# Binding the R56 face of the xylose operon regulatory protein

R56 is the residue to know first on this target, the xylose operon regulatory protein of Bremerella alba. This helix arginine is flanked by V45 and D46 on one side and by T60 and R64 on the other. Beyond it lie a second helix (V71, A72, I75, Q76), a loop around V104, and a far end with R107, D111 and R115. The starting minibinder covered all of this, mostly with its second helix. Interfaces and binding outcomes alike came from computer models; nothing here was measured.

Target sequence: MGAGQYLPPVGVVARRPTDFIAIEDELMRQALRFIDTNLHRSISVDDVAEALLISRRKLTTEFRKHLNRTVASEIQRLRIERVRRELLGTELTVKEIALSSGFVSLRTLNDAFSRVMNCTPREYRNATLGDRRDAQ

Starting binder sequence: SLSKFELEFLLRNNPGADSFLDSLIENVSEDEDEETIADAELFFFTNISGALEPGEIIVIEDEEGNVLYEGPASEIKTPEDFLKVLREVKKKIQ

## The R64 and T70 corner

The first candidate carried E to D at position 34 and A to L at position 38, both on the binder's second helix. With both in place, predicted binding to the target was weaker than for the best design so far, which stayed unchanged. E34 had paired with the target's R64 and rested on T70; D34 all but lost R64, probably because aspartate is shorter. L38 still touched T70. Binder residues E35 and D39 also lost their salt bridges, to R64 and R56, so the drop cannot be assigned to one mutation.

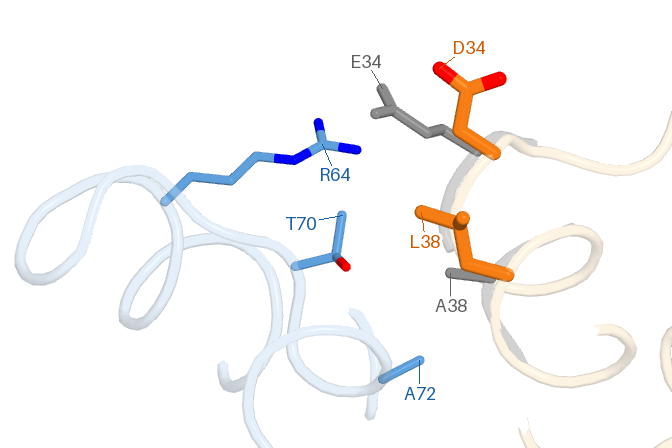
E34D and A38L near target residues R64, T70 and A72, with the old side chains gray, the new ones orange and the target blue. Only one of the repeated predictions is pictured each time, with dashes for its possible hydrogen bonds; some don't hold up in repeat predictions, and the text doesn't count them.

The next candidate combined E to G at position 35, L to F at position 42 and A to V at position 51. It was modelled as a far looser binder than the best design so far, and was dropped. E35 had lain on T60 and T70 and paired with R64, while L42 filled a greasy spot at A72, I75 and Q76. A51 made only marginal contact. The model gave no dependable interface for the variant, but glycine offers no side chain to replace what E35 supplied, a likely part of the loss.

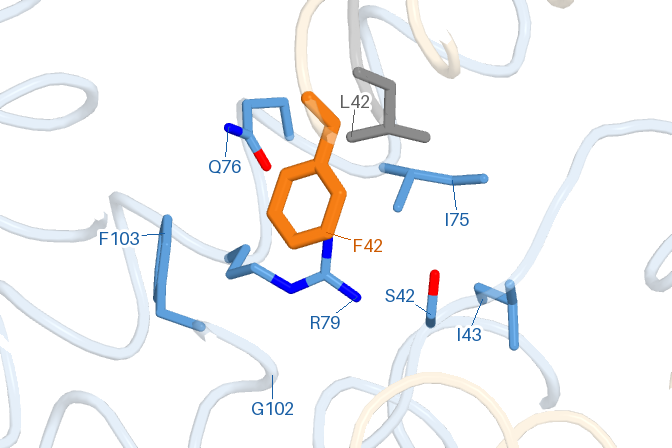
L42F laid onto the earlier design's pose, near target residues I75, Q76, R79 and F103.

## The R115 and R107 end

L to R at position 10, F to E at position 45 and E to D at position 53 came next. The predicted affinity of this variant came out ahead, and all three mutations were carried forward. F45 had packed on the target's A112 and R115; E45 bonded to Q76 and formed a salt bridge with R115. An acid opposite an arginine is a plausible source of the gain, though the mutations were not separated. D53 kept the salt bridge to R107, R10 found no lasting partner, and the binder's D39 gained a hydrogen bond to the backbone of V45.

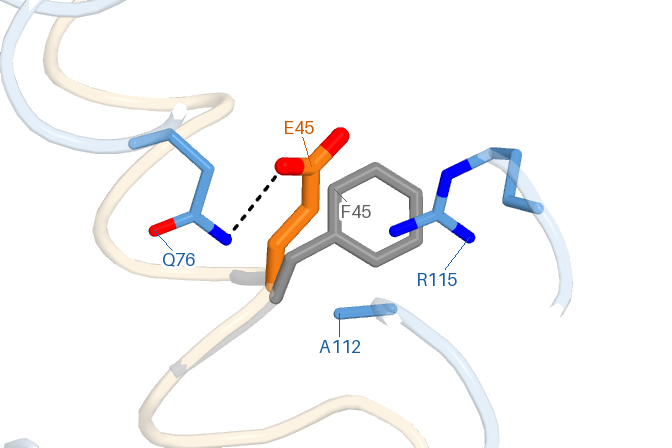
F45E near target residues Q76, A112 and R115.

## V45, R56 and the loops beside them

The following candidate took P to F at position 15, G to Q at position 16 and D to Y at position 39. Set against the best design so far, it was a large predicted regression, and none of it was kept. P15 had shared a backbone hydrogen bond with S42, and G16 sat loosely beside R41 and S42. D39 had packed on V45 and paired with R56. Tyrosine has no negative charge to offer R56, which may have contributed, but the variant's pose was too uncertain to show what happened.

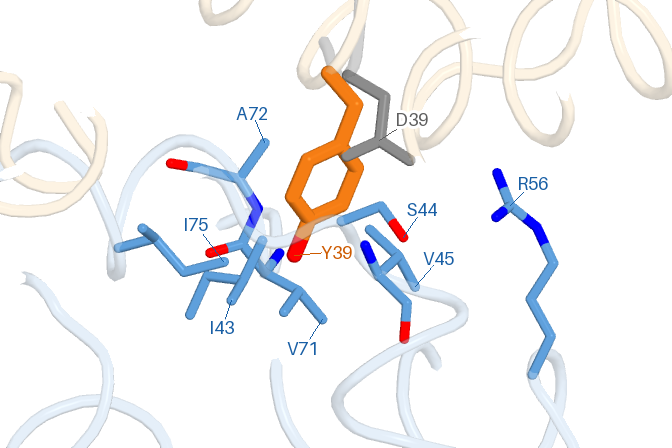
D39Y laid onto the earlier design's pose, near target residues V45, R56 and A72.

A to R at position 17, D to K at position 33 and T to F at position 46 were then combined. Predicted binding strength was far lower than for the best design so far, which stood. D33 had formed a salt bridge with R56, and lysine there would set positive against positive, a reasonable suspect. T46 had fitted against R79 and F103 while sharing a backbone hydrogen bond with V104; A17 had only grazed S42. No reliable contacts were modelled for the new residues, so the blame stays shared.

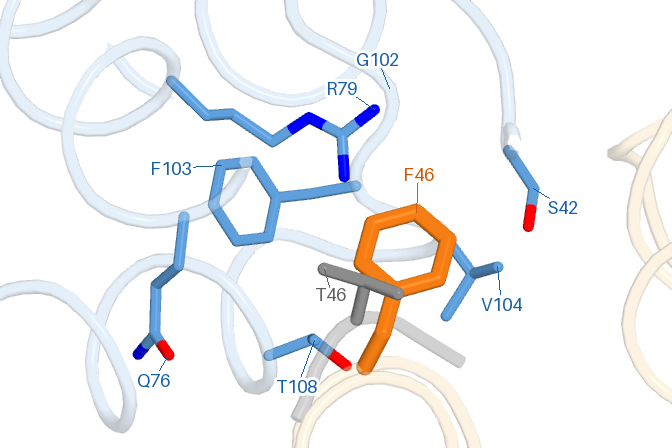
T46F near target residues R79, F103 and V104.

## Position 35, over T60, T70 and V71

E to I at position 35 was paired with N to H at position 47. With these in place, binding was predicted to be much weaker, and the best design so far was retained. E35 now lay on T60 and T70 and hydrogen-bonded to the backbone of V71, while N47 bonded to S42. Isoleucine cannot make a side-chain hydrogen bond, which may explain part of the fall. N47H could equally have done harm, and the modelled pose was not firm enough to tell.

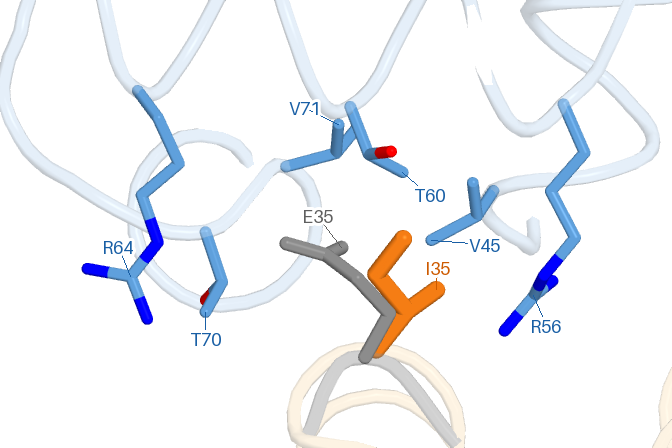
E35I laid onto the earlier design's pose, near target residues T60, T70 and V71.

Next, E to N at position 35 was evaluated with L to I at position 42, and the resulting binder was computed to be far looser than the best design so far. Neither mutation was kept. Asparagine is polar but shorter than glutamate and uncharged, so it may have served T60, T70 and V71 less well. L42I kept a greasy side chain of the same size near A72, I75 and Q76, yet its share is unknown because the interface was not modelled with confidence.

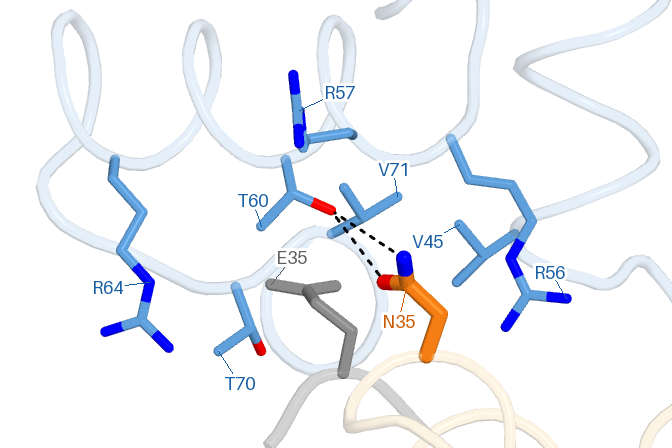
E35N near target residues T60, R64, T70 and V71.

Another candidate set E to Y at position 35 beside D to E at position 39. Its predicted affinity came out about even, and the best design so far kept its place. Y35 still packed on T60 and T70 but gave up the hydrogen bond to V71's backbone. E39 held V45 and the salt bridge with R56, yet lost D39's bond to the backbone of V45. The binder's T36 also let go of R56. Tyrosine's broad ring perhaps made up for some lost polar contact.

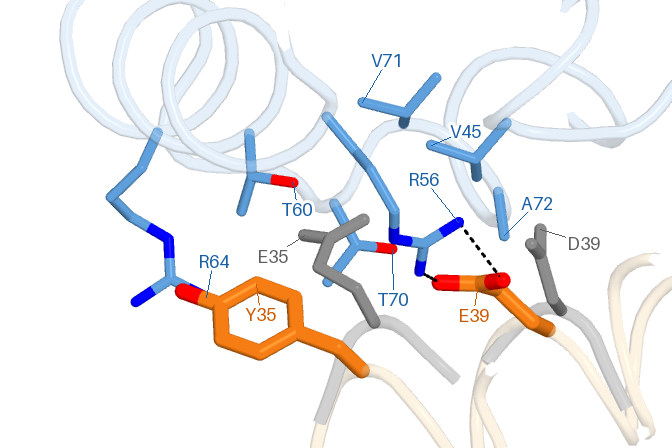
E35Y and D39E near target residues V45, R56, T60 and T70.

S to D at position 19, E to R at position 35 and S to R at position 49 followed: by prediction, a severe regression from the best design so far, and not adopted. R35 would bring positive charge towards a region that already holds R56 and R64, a likely handicap. S49 had bonded to D111 and, through its own backbone, to T108; S19 only brushed D47. The variant had no trustworthy pose, so the three effects cannot be untangled.

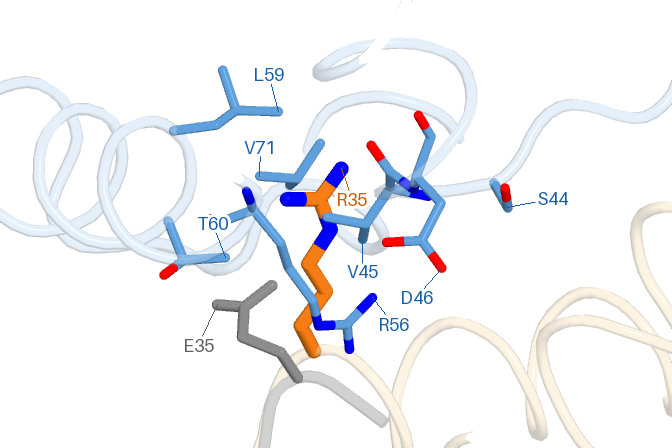
E35R laid onto the earlier design's pose, near target residues R56, T60 and V71.

E to K at position 35 was then joined to A to L at position 51. Predicted binding strength dropped far below that of the best design so far, which remained in place. Lysine, like arginine, swaps glutamate's negative charge for a positive one near the target's arginines, which probably hurt. A51 had made only slight contact around V104 and T108, and whether a larger leucine fitted there could not be read from the uncertain model.

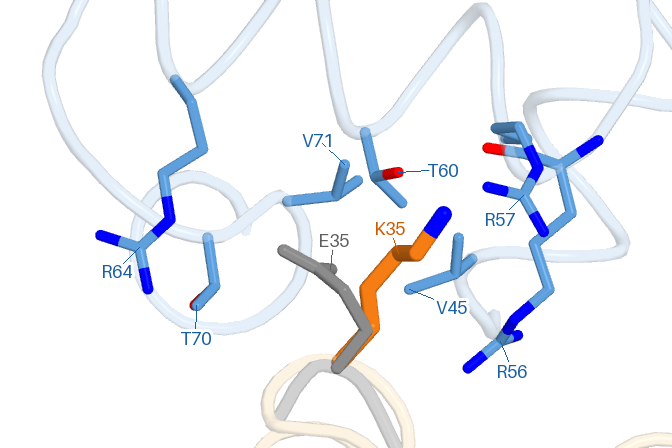
E35K laid onto the earlier design's pose, near target residues R56, R64, T70 and V71.

The same E to K at position 35 returned with E to Q at position 45 and D to N at position 53. Together they were predicted to bind much more weakly, and the best design so far went on unaltered. E45 had paired with R115, and D53 with R107. Q and N are close in shape to the acids they replaced but carry no charge, so the candidate lost negative charge at three places facing a basic target. Which loss mattered most is open.

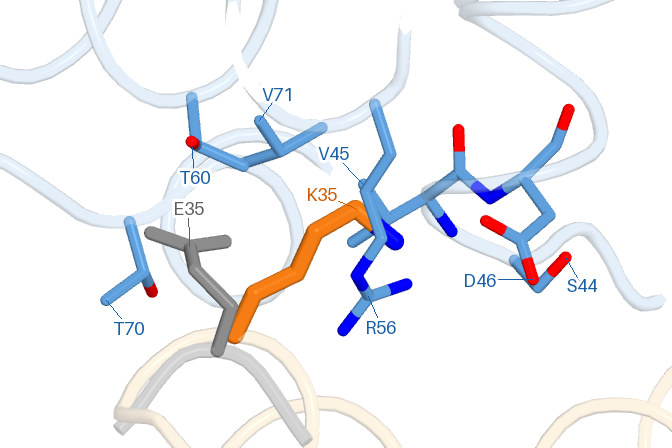
E35K laid onto the earlier design's pose, near target residues R56, T60, T70 and V71.

## D46 and its neighbor R56

E to V at position 8, N to R at position 27 and T to Q at position 36 made up the next candidate. It was modelled as a tighter binder than the best design so far, and all three mutations were carried forward. N27 had hydrogen-bonded to D46; R27 formed a salt bridge with it, a likely benefit despite lying close to the like-charged R56. Q36 lost T36's bond to R56, but the binder's E35 gained a salt bridge there. V8 touched nothing steadily, as E8 had before it.

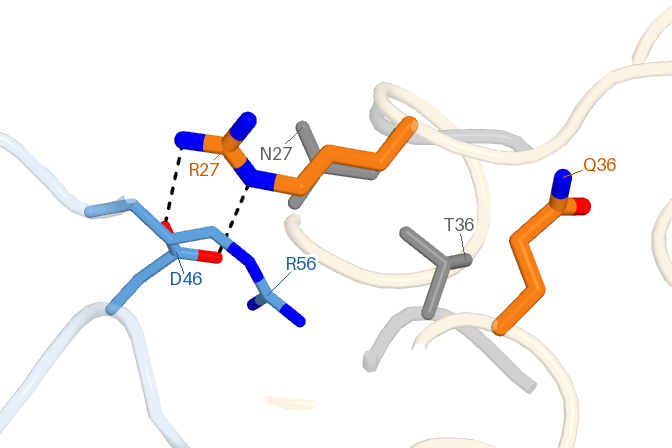
N27R and T36Q near target residues D46 and R56.

F to W at position 20, R to Q at position 27 and L to K at position 42 were tried on that new background. The predicted affinity fell far behind, and nothing was adopted. F20 had packed on I43 and S44, R27 had paired with D46, and L42 had sat on A72, I75 and Q76. K42 would put a charge into a largely greasy contact, and Q27 would give up the salt bridge; either could account for the loss, but no confident interface was available to decide.

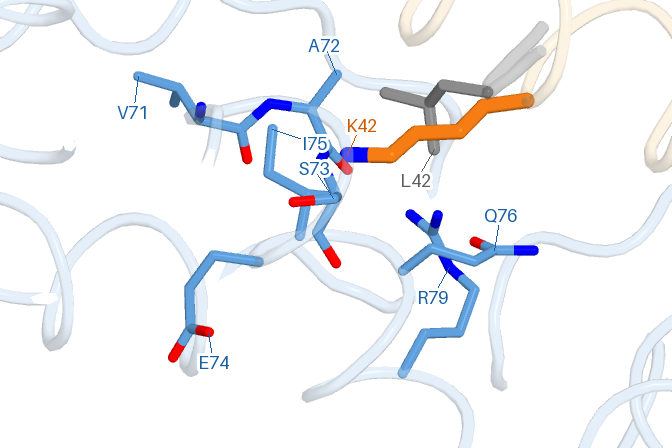
L42K laid onto the earlier design's pose, near target residues A72, I75 and Q76.

## Both ends of the second helix

The candidate with F to L at position 20, E to T at position 34 and E to Q at position 45 was, by prediction, a marked regression from the best design so far, which was kept. E34 had bridged to R64 and E45 to R115. Neither threonine nor glutamine can form a salt bridge, the likeliest common weakness. L20 stayed greasy but lacked phenylalanine's ring. The variant's contacts were not modelled dependably.

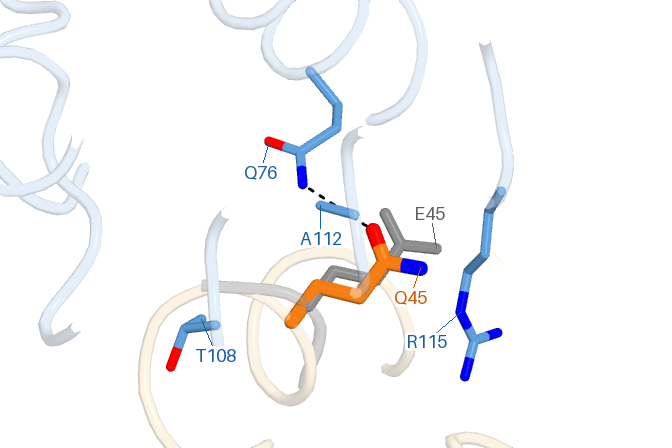
E45Q near target residues Q76, A112 and R115.

R to Q at position 12, A to D at position 38 and E to D at position 45 came together next. Predicted binding strength was again far lower, and the best design so far was unchanged. R12 had no steady target contact. A38 had rested on T70, where aspartate would bring an unneeded charge. D45 kept the negative charge but is shorter than E45, so it may have reached Q76 and R115 less well. The uncertain pose leaves all this as inference.

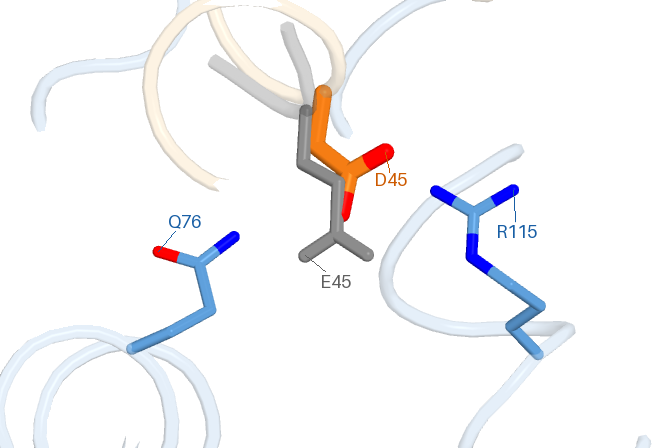
E45D laid onto the earlier design's pose, near target residues Q76 and R115.

## Back to D46 and R56

With S to R at position 23 and D to M at position 39, binding was computed to be much weaker than for the best design so far, and both mutations were set aside. S23 had hydrogen-bonded to D46, and D39 had formed a salt bridge with R56. Methionine, being uncharged, cannot keep that bridge, which is a probable cause. R23 could in principle attract D46, but it is far bulkier than serine, and no reliable pose showed where it would go.

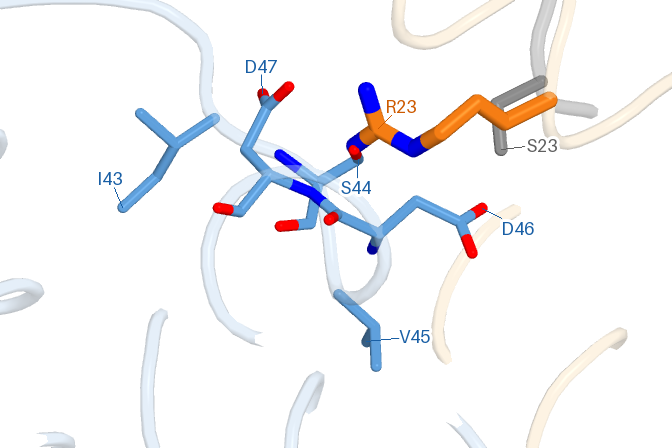
S23R laid onto the earlier design's pose, near target residues S44, V45, D46 and D47.

## The D111 turn

L to I at position 11, A to L at position 17 and S to D at position 49 were evaluated together, and the resulting binder was predicted to be far looser than the best design so far, which stayed. Here the interface was modelled clearly. D49 kept its backbone bond to T108 and gained a salt bridge with R115, but it sat close to the like-charged D111, a plausible penalty. The binder's N14 and P15 also lost their bonds to G102 and S42. I11 and L17 changed little in direct contact.

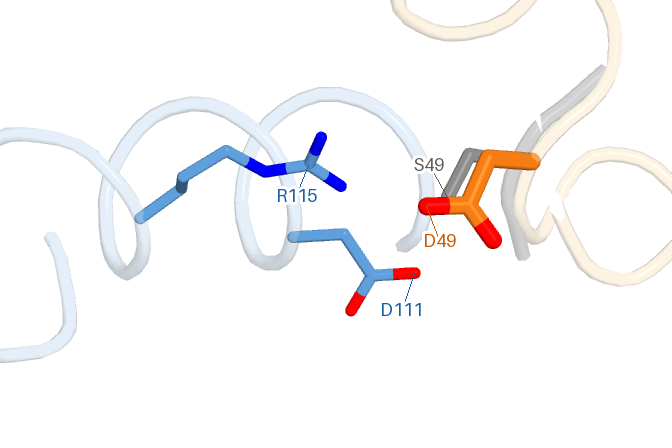
S49D near target residues D111 and R115.

## V45 and R56 once more

The last candidate paired E to T at position 6 with D to E at position 39. Its predicted affinity came out ahead, and both mutations were carried forward. E39 kept the salt bridge with R56 and added packing on V45 and A72 and a hydrogen bond to V45's backbone, perhaps helped by glutamate's extra length. The binder's E35 gave up its salt bridges to R56 and R64 but gained contacts with V45 and V71. T6, like E6, had no steady target contact.

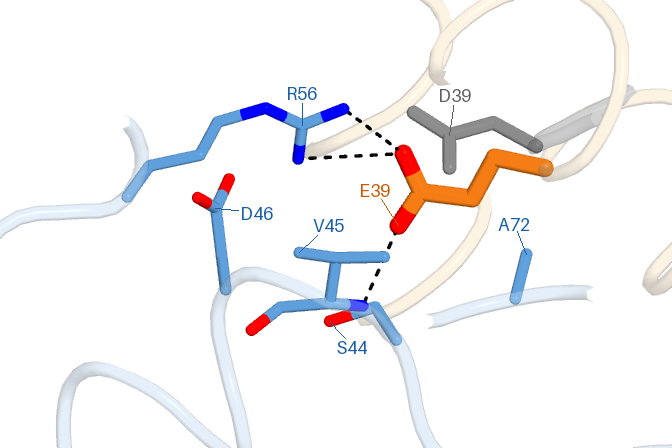
D39E near target residues V45, R56 and A72.

This was the best design overall, predicted to bind far better than the starting one. It carried E6T, E8V, L10R, N27R, T36Q, D39E, F45E and E53D.

Final binder sequence: SLSKFTLVFRLRNNPGADSFLDSLIERVSEDEDEEQIAEAELFFETNISGALDPGEIIVIEDEEGNVLYEGPASEIKTPEDFLKVLREVKKKIQ

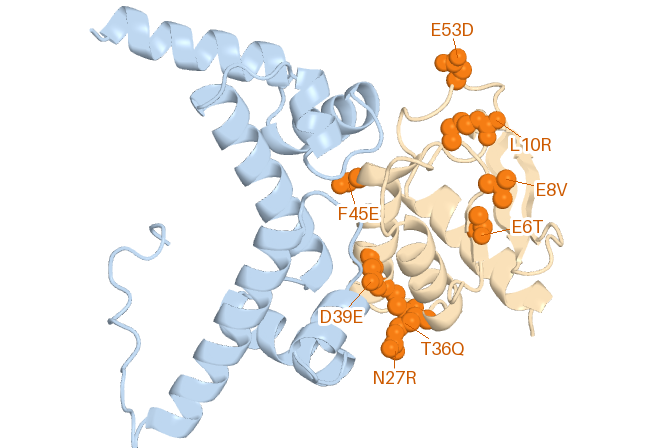
The whole final complex, with the target pale blue, the binder pale orange and the side chains that differ from the start shown as orange spheres.

## What this target wants from a binder

The predictions favor negative charge opposite the target's arginines: E34 for R64, E39 for R56, E45 for R115 and D53 for R107. Length seemed to matter too. Candidates with D at 34 or 45 fell behind, while D at 53 kept its bridge. Position 39 accepted E, and the candidates with Y or M there did poorly. These mutations always came in company, so each lesson is a tendency.

Position 35 is best left as glutamate, which packs on T60 and T70 and can bond to V71's backbone. Candidates with G, I, N, K or R there all fell far behind; only Y, alongside D39E, held level. Near D46 the advice reverses: R27 and the small, polar S23 suit it.

Between the charges, the predictions favor keeping L42 against A72 and I75, F20 against I43 and S44, and small A38 on T70. F, I and K at 42 each appeared in a far weaker candidate. T46 and N47 should stay to hold V104 and S42, as should S49 beside T108 and D111, where both R and D came with large losses. Above all, avoid positive charge near R56 and R64 unless, like R27, it has D46 to pair with.